# Side-chain swaps in a minibinder for a MalT-like TPR protein

The target was a MalT-like TPR region domain-containing protein from Desulfovibrionaceae.

Target sequence: MCVAKEIGALSKAGMAAMAEGNYMNAEFMMHQAIRRAEQLGVDTYTAKLKNNYGIILNLQGKNQEAATYFDDALTTITRTIGTENKLYRVIEANLHDARTAQV

Starting minibinder, 77 residues: MTRREKKIISVVLALLDNGARSGLKKFLKRLTASELAVVGRRVNGRIATSDPYVRLTDEEAKLFEEVYGEVMEESAQ

Co-folded model of the target and the binder:
């Protein structure tokens, strides 16, 4: 079954909605992608989706909520593939930005 | 960079990672000329760097160069 393709399609649709400024649909689609990825237990991929969801939240000014998703994603990446990788650097920067916006 | 500019770069990088050509073009078309200039400088820096934790993949670089070029050409008309 192509469940991974379905998650990818939801993610792409969510990112397209984000790019157009349609944040309600972007949140809905990305949240569904995350839930389905969590059910499959695909941790690294789920962390990527949470990073994307956090970006959508940040664009709306929901910086504290975004930081929660970035932090969760970062914890997962650290546990699975460590801290010396591109994904960690990207999520870490996003977390920092979300937290400094709160101050 | 300003906080808005940092968010813009985050969006661009996420769209490139996702391979989202149409979304990237639509997003860039919503930016001001000043914001587009920042995007160009910051992303081209990630294409040119040798730092493996920063450097874009060849696929991401190609996607960016094509889409950014299209947006810049269309805005010049």

All structures and outcomes here were predicted by computation, and none was tested in an experiment.

## Helix 1 and its flanking contacts

The first variant, R3I/A14Y/D17E/K26R, was predicted to be strongly destabilizing for binding compared with the starting design, which stayed the reference (the best design so far). In the starting binder, R3 hydrogen-bonded to the backbone of target T100, while D17 and K26 formed salt bridges with target K48 and E20, respectively. Binder A14 just grazed target M15, N52 and I55.

The variant could not be placed reliably on the target. A tyrosine may have been too large for position 14, but the simultaneous swaps left no way to assign blame.

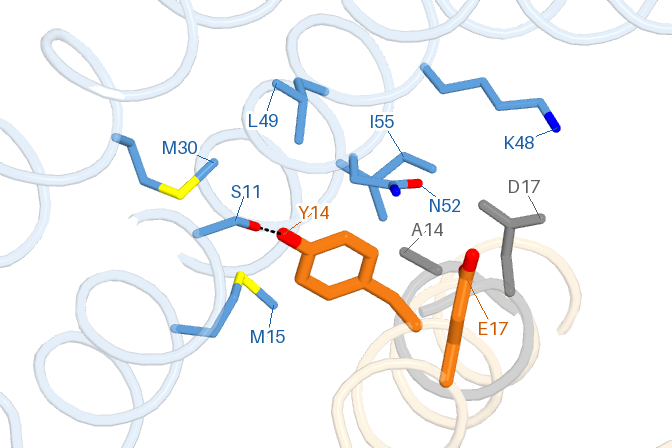
Binder swaps A14Y and D17E, with old side chains in gray, new ones in orange, and target residues including M15, K48, N52 and I55 in blue. The close-ups each come from a single predicted structure, whose polar contacts are dashed; a bond that most other predictions lack is treated as absent in the text.

With R3K, the predicted affinity fell, and the swap was dropped. Besides bonding to target T100, binder R3 had rested against target A101. The lysine variant had no dependable binding geometry to inspect. Since both residues are positive, arginine's longer reach or broader hydrogen-bonding group probably supplied something that charge alone did not.

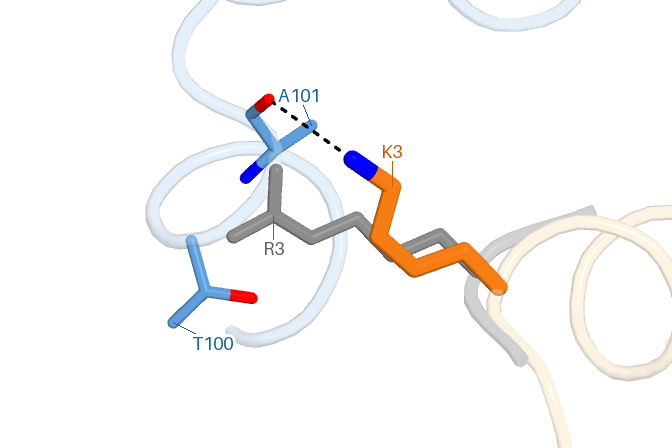
Binder swap R3K beside target T100 and A101.

The modelled interaction between the target and the S10A variant improved, making it the new reference. Binder S10 had hydrogen-bonded to target N94, whereas alanine packed against target I55. Binder R3 also gained a hydrogen bond to the backbone of target D97. A hydroxyl must shed water to enter an interface, and next to a hydrophobic isoleucine its hydrogen bond may not have repaid that cost.

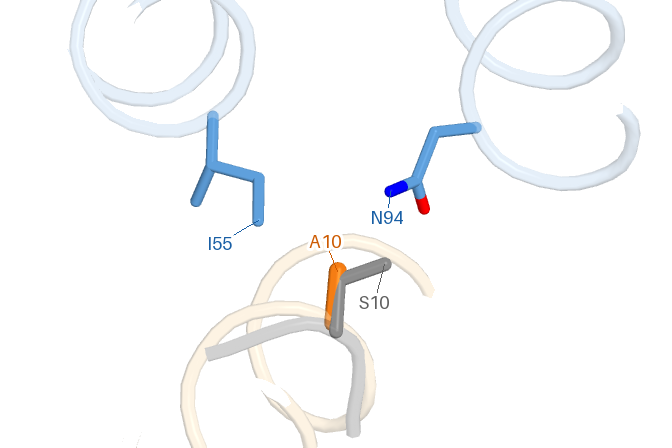
Binder swap S10A with target I55 and N94.

The K6T/D17R/N18W/Y53H variant showed greatly diminished predicted binding and was set aside. In the reference, binder K6 lay against target D97, binder D17 paired with target K48, and binder Y53 covered target E84, N85 and R89. Binder N18 made only glancing contacts. No convincing complex emerged for the variant. Arginine could have repelled target K48, or tryptophan could have crowded the interface, but neither swap was tested alone.

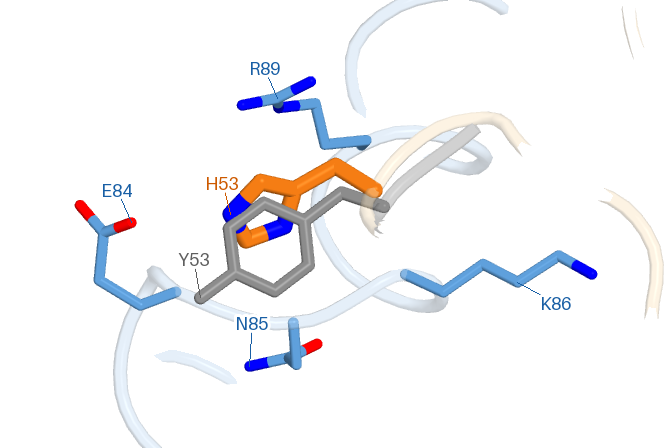
Binder swap Y53H near target E84, N85, K86 and R89, with the variant superimposed on the reference pose.

Incorporating N18M boosted the computed affinity, and the swap joined S10A in the reference. The asparagine had only brushed target S11, K12, M15 and N52. Methionine settled against target K12 and M15, although binder L15 lost its contact with target A19. A flexible, nonpolar side chain plausibly suited the target's methionine and the hydrocarbon stem of its lysine better than a short amide did.

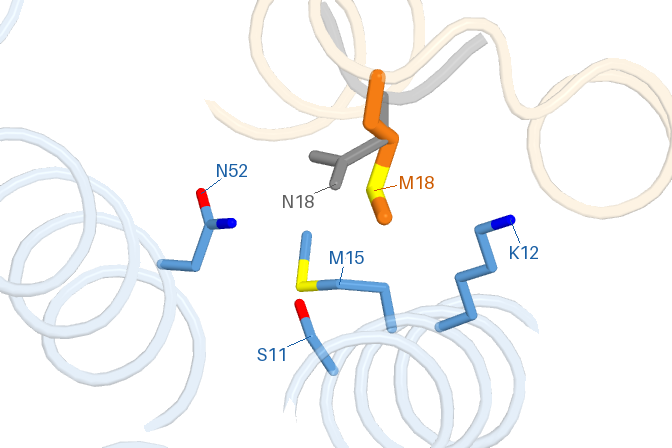
Binder swap N18M among target S11, K12, M15 and N52.

Relative to the reference, A10L was predicted to strongly disfavor complex formation, so alanine stayed. Binder A10 had fitted against target I55, while the leucine variant had no reliable bound arrangement. Together with the serine result, this suggested a tight, nonpolar spot with room for a methyl group and little more.

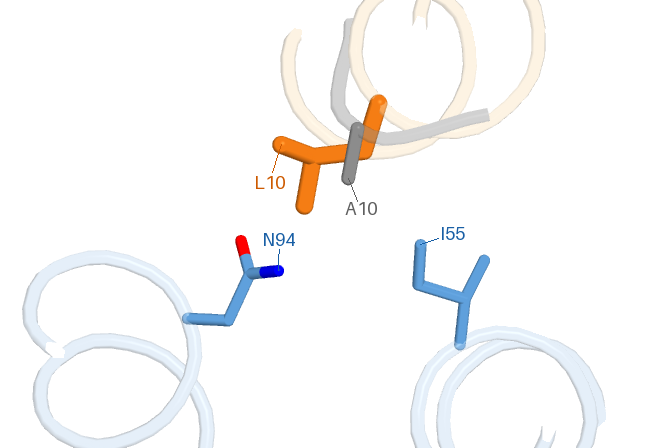
Binder swap A10L with target I55 and N94.

## Loop position 53 and the middle of helix 1

The computed verdict on Y53F was neutral for binding, and the reference kept its tyrosine. In this binder loop, phenylalanine lay against target E84, N85 and R89 just as tyrosine had. The hydroxyl therefore seemed to contribute little beyond what the ring provided.

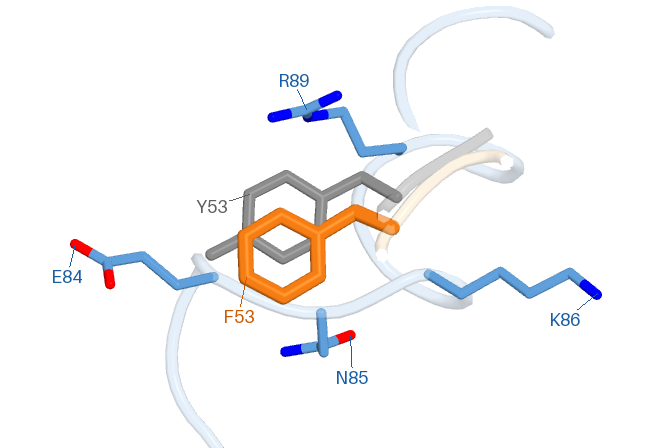
Binder swap Y53F beside target E84, N85, K86 and R89.

With V11A, the predicted affinity rose, and the swap was carried forward. Binder V11 had touched target M18 and L59, and alanine retained only the contact with target M18. Elsewhere on helix 1, binder K6 gained a salt bridge with target D97, and binder K7 gained a hydrogen bond to target N63. Trimming the side chain may have let the helix seat better, and alanine also favors helical structure more than valine does.

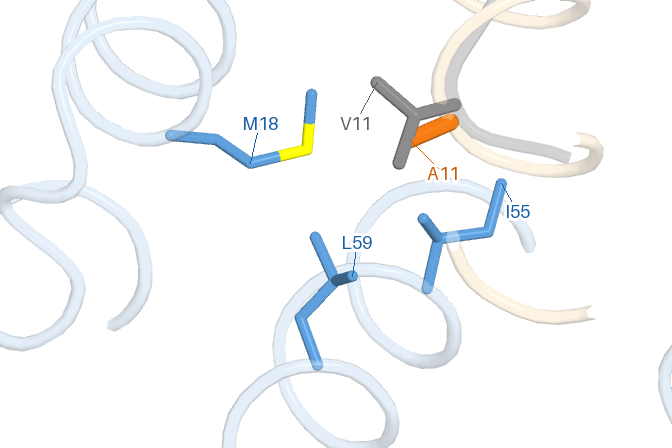
Binder swap V11A with target M18, I55 and L59.

## Helix 2 and the loop leading into it

The modelled interaction with the K26T variant was essentially unaffected, so the reference did not change. Binder K26 had leaned on target E20 and formed a salt bridge with it. Threonine gave up the charge pair but touched both target A19 and E20. Either the salt bridge was worth little, as is common near solvent, or the new packing made up for it.

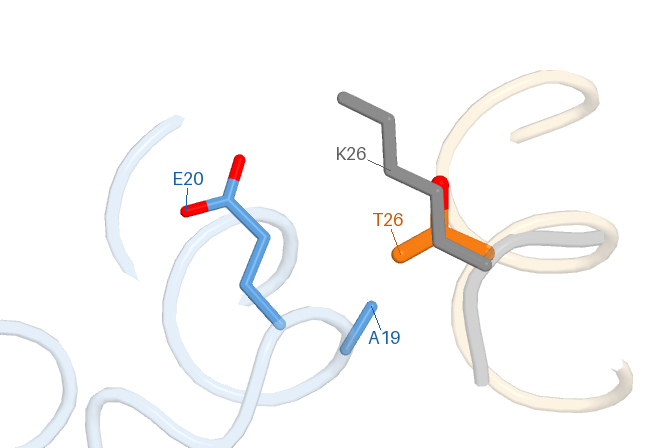
Binder swap K26T next to target A19 and E20.

The A20L/G23E/K26T/R42V variant showed enhanced predicted binding and became the reference. In the binder loop, A20 had lacked a steady partner, whereas leucine reached target K12 and M15. On helix 2, binder G23 had skimmed target A19, and glutamate instead rested on target A16. Binder T26 again traded the salt bridge for contact with target A19 and E20, while position 42 on helix 3 made no steady target contact before or after. Binder M18 shifted from target K12 to S11, and binder R30 lost a hydrogen bond to target Y23.

The leucine's added packing and the replacement of a flexible glycine in a helix were both plausible reasons for the gain. K26T had been neutral alone, and the other swaps were not separated.

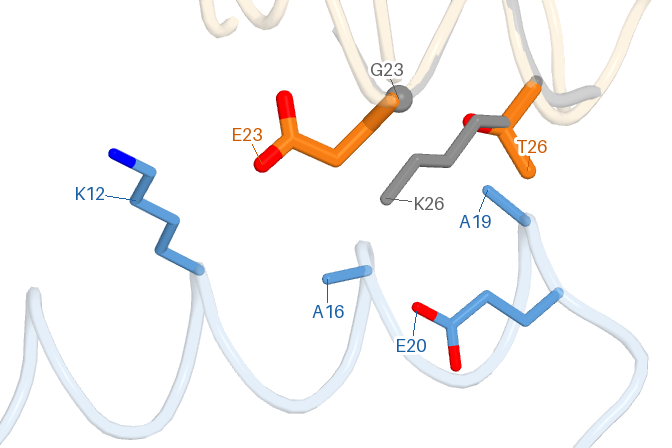
Binder swaps K26T and G23E with target K12, A16, A19 and E20.

## Around target K48, M15 and M18

Incorporating D17Y did not appreciably alter the computed affinity, and aspartate was retained. The salt bridge from binder D17 to target K48 disappeared, and tyrosine lay against target K86 and V90 instead. The new packing may have roughly offset the lost pairing, or neither may have mattered much.

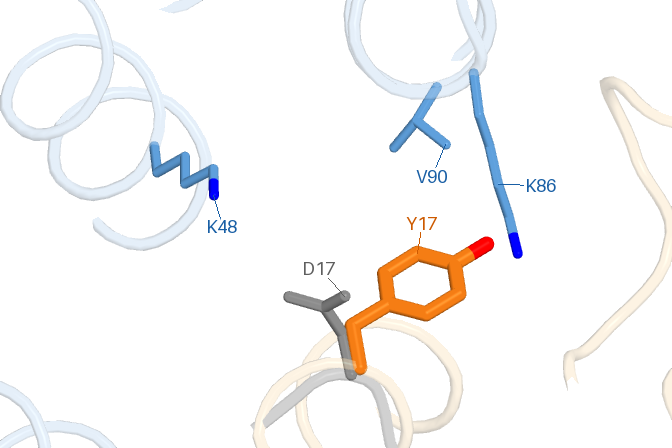
Binder swap D17Y with target K48, K86 and V90.

Relative to the reference, L15W was predicted to disfavor complex formation and was not kept. Binder L15 had nestled against target M15 and M18. Tryptophan held those contacts, reached target A19 and hydrogen-bonded to the backbone of target M15. However, binder A11 lost touch with target M18, as did binder M18 with target S11. The large ring seemed to make its own contacts by propping its neighbors away.

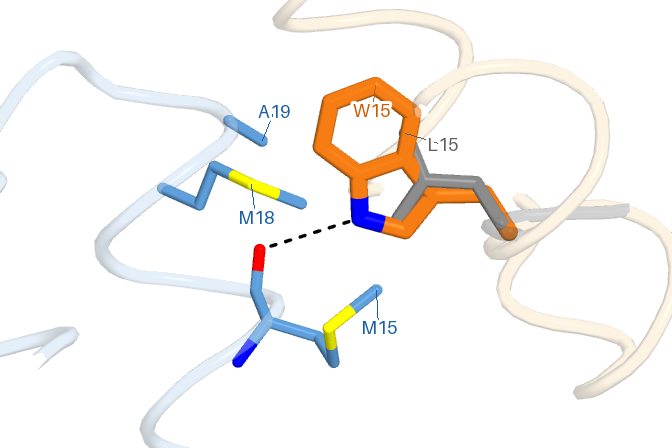
Binder swap L15W against target M15, M18 and A19.

A11M came out as destabilizing for binding in the predictions, so alanine remained. Where binder A11 had touched only target M18, methionine spread across target M15, M18, I55 and L59, and binder L15 lost its contact with target M18. Alanine had now outperformed both valine and methionine here, suggesting that extra bulk interfered with the fit of the surrounding helix.

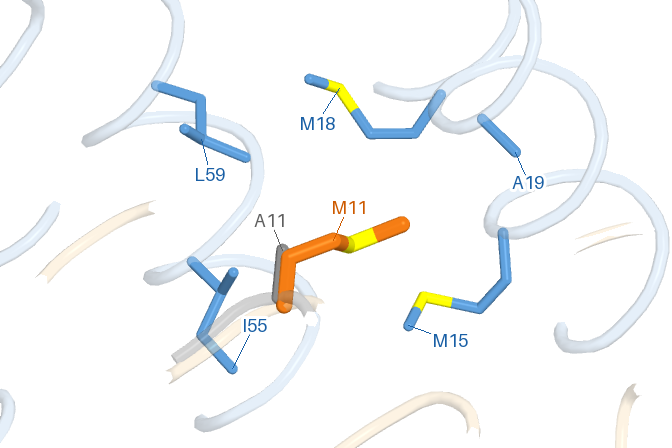
Binder swap A11M among target M15, M18, A19, I55 and L59.

## The patch from target E84 to R89, and nearby charges

With Y53H, the predicted affinity stayed about where it was, and the reference was unchanged. Histidine preserved the binder's contacts with target E84 and N85 but no longer reached target R89. As with phenylalanine, a different ring appeared to be tolerated. This also made Y53H an unlikely sole cause of the earlier K6T/D17R/N18W/Y53H result.

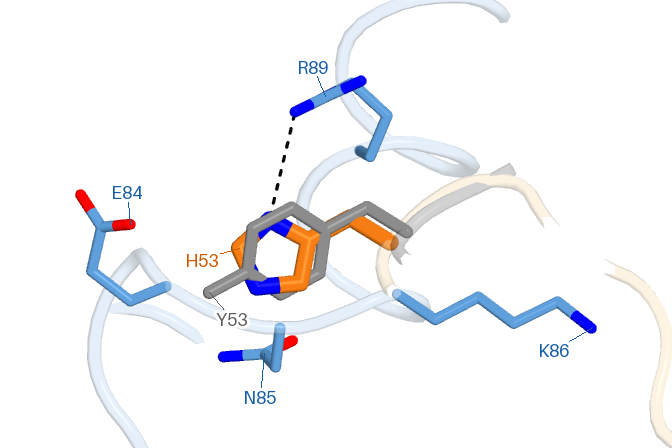
Binder swap Y53H beside target E84, N85, K86 and R89.

The modelled interaction with the A11M/M18L/D51I/Y53F variant suffered badly, and none of its swaps was kept. Binder M11 again spread over target M15, M18, I55 and L59, while binder L15 lost target M18. At binder position 18, leucine kept target M15 but lost target S11. In the binder loop, D51I removed a salt bridge with target R89 and offered no steady replacement, while F53 added target K86 to the ring's contacts.

The drop exceeded that of A11M alone, and Y53F alone had been neutral. That cast suspicion on D51I, M18L or the combination, without singling out either swap.

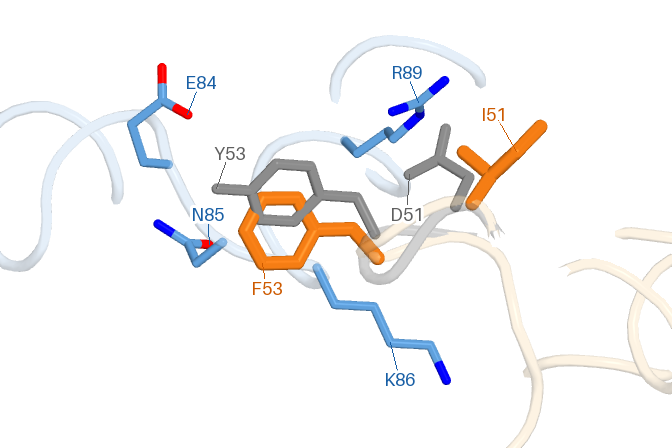
Binder swaps Y53F and D51I with target E84, N85, K86 and R89.

In the D17N variant, predicted binding was preserved, and the reference stood. Asparagine lost the salt bridge from binder D17 to target K48 and found no other steady partner. Since tyrosine had also been tolerated, this charge pair probably contributed little net binding energy.

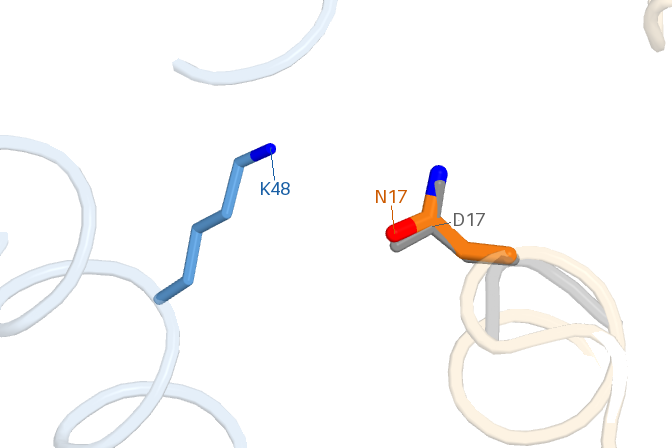
Binder swap D17N near target K48.

## The interface as a whole

The best design overall carried S10A/V11A/N18M/A20L/G23E/K26T/R42V. Its predicted binding was far better than that of the start, and its interface was modelled with confidence.

Final sequence: MTRREKKIIAAVLALLDMGLRSELKTFLKRLTASELAVVGRVVNGRIATSDPYVRLTDEEAKLFEEVYGEVMEESAQ

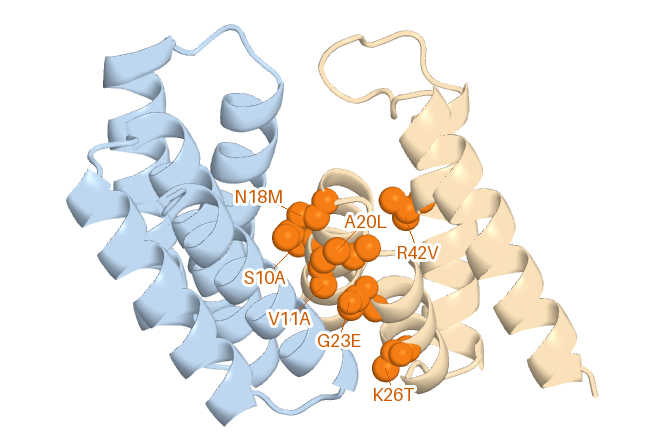
The whole final complex, with the target in pale blue, the binder in pale orange and the side chains that differ from the start as orange spheres.

The predictions favored a binder whose helix 1 lay closely against the hydrophobic patch formed by target M15, M18 and I55. That meant alanine at binder positions 10 and 11, leucine rather than tryptophan at 15, and methionine at 18. Binder L20, E23 and T26 covered the adjoining surface from target K12 to E20, though their benefit was seen only as a group that included V42.

Around this core, the predictions preferred arginine to lysine at binder position 3. The best design also paired binder K6 with target D97, binder K7 with target N58 and N63, binder D51 with target R89, and binder E60 with target K86, although none of these positions was tested alone. Binder position 53 accepted tyrosine, phenylalanine or histidine, and the salt bridges at 17 and 26 appeared dispensable.

The main thing to avoid was bulk at binder positions 10, 11 and 15, where larger side chains lowered predicted binding even when they touched more of the target.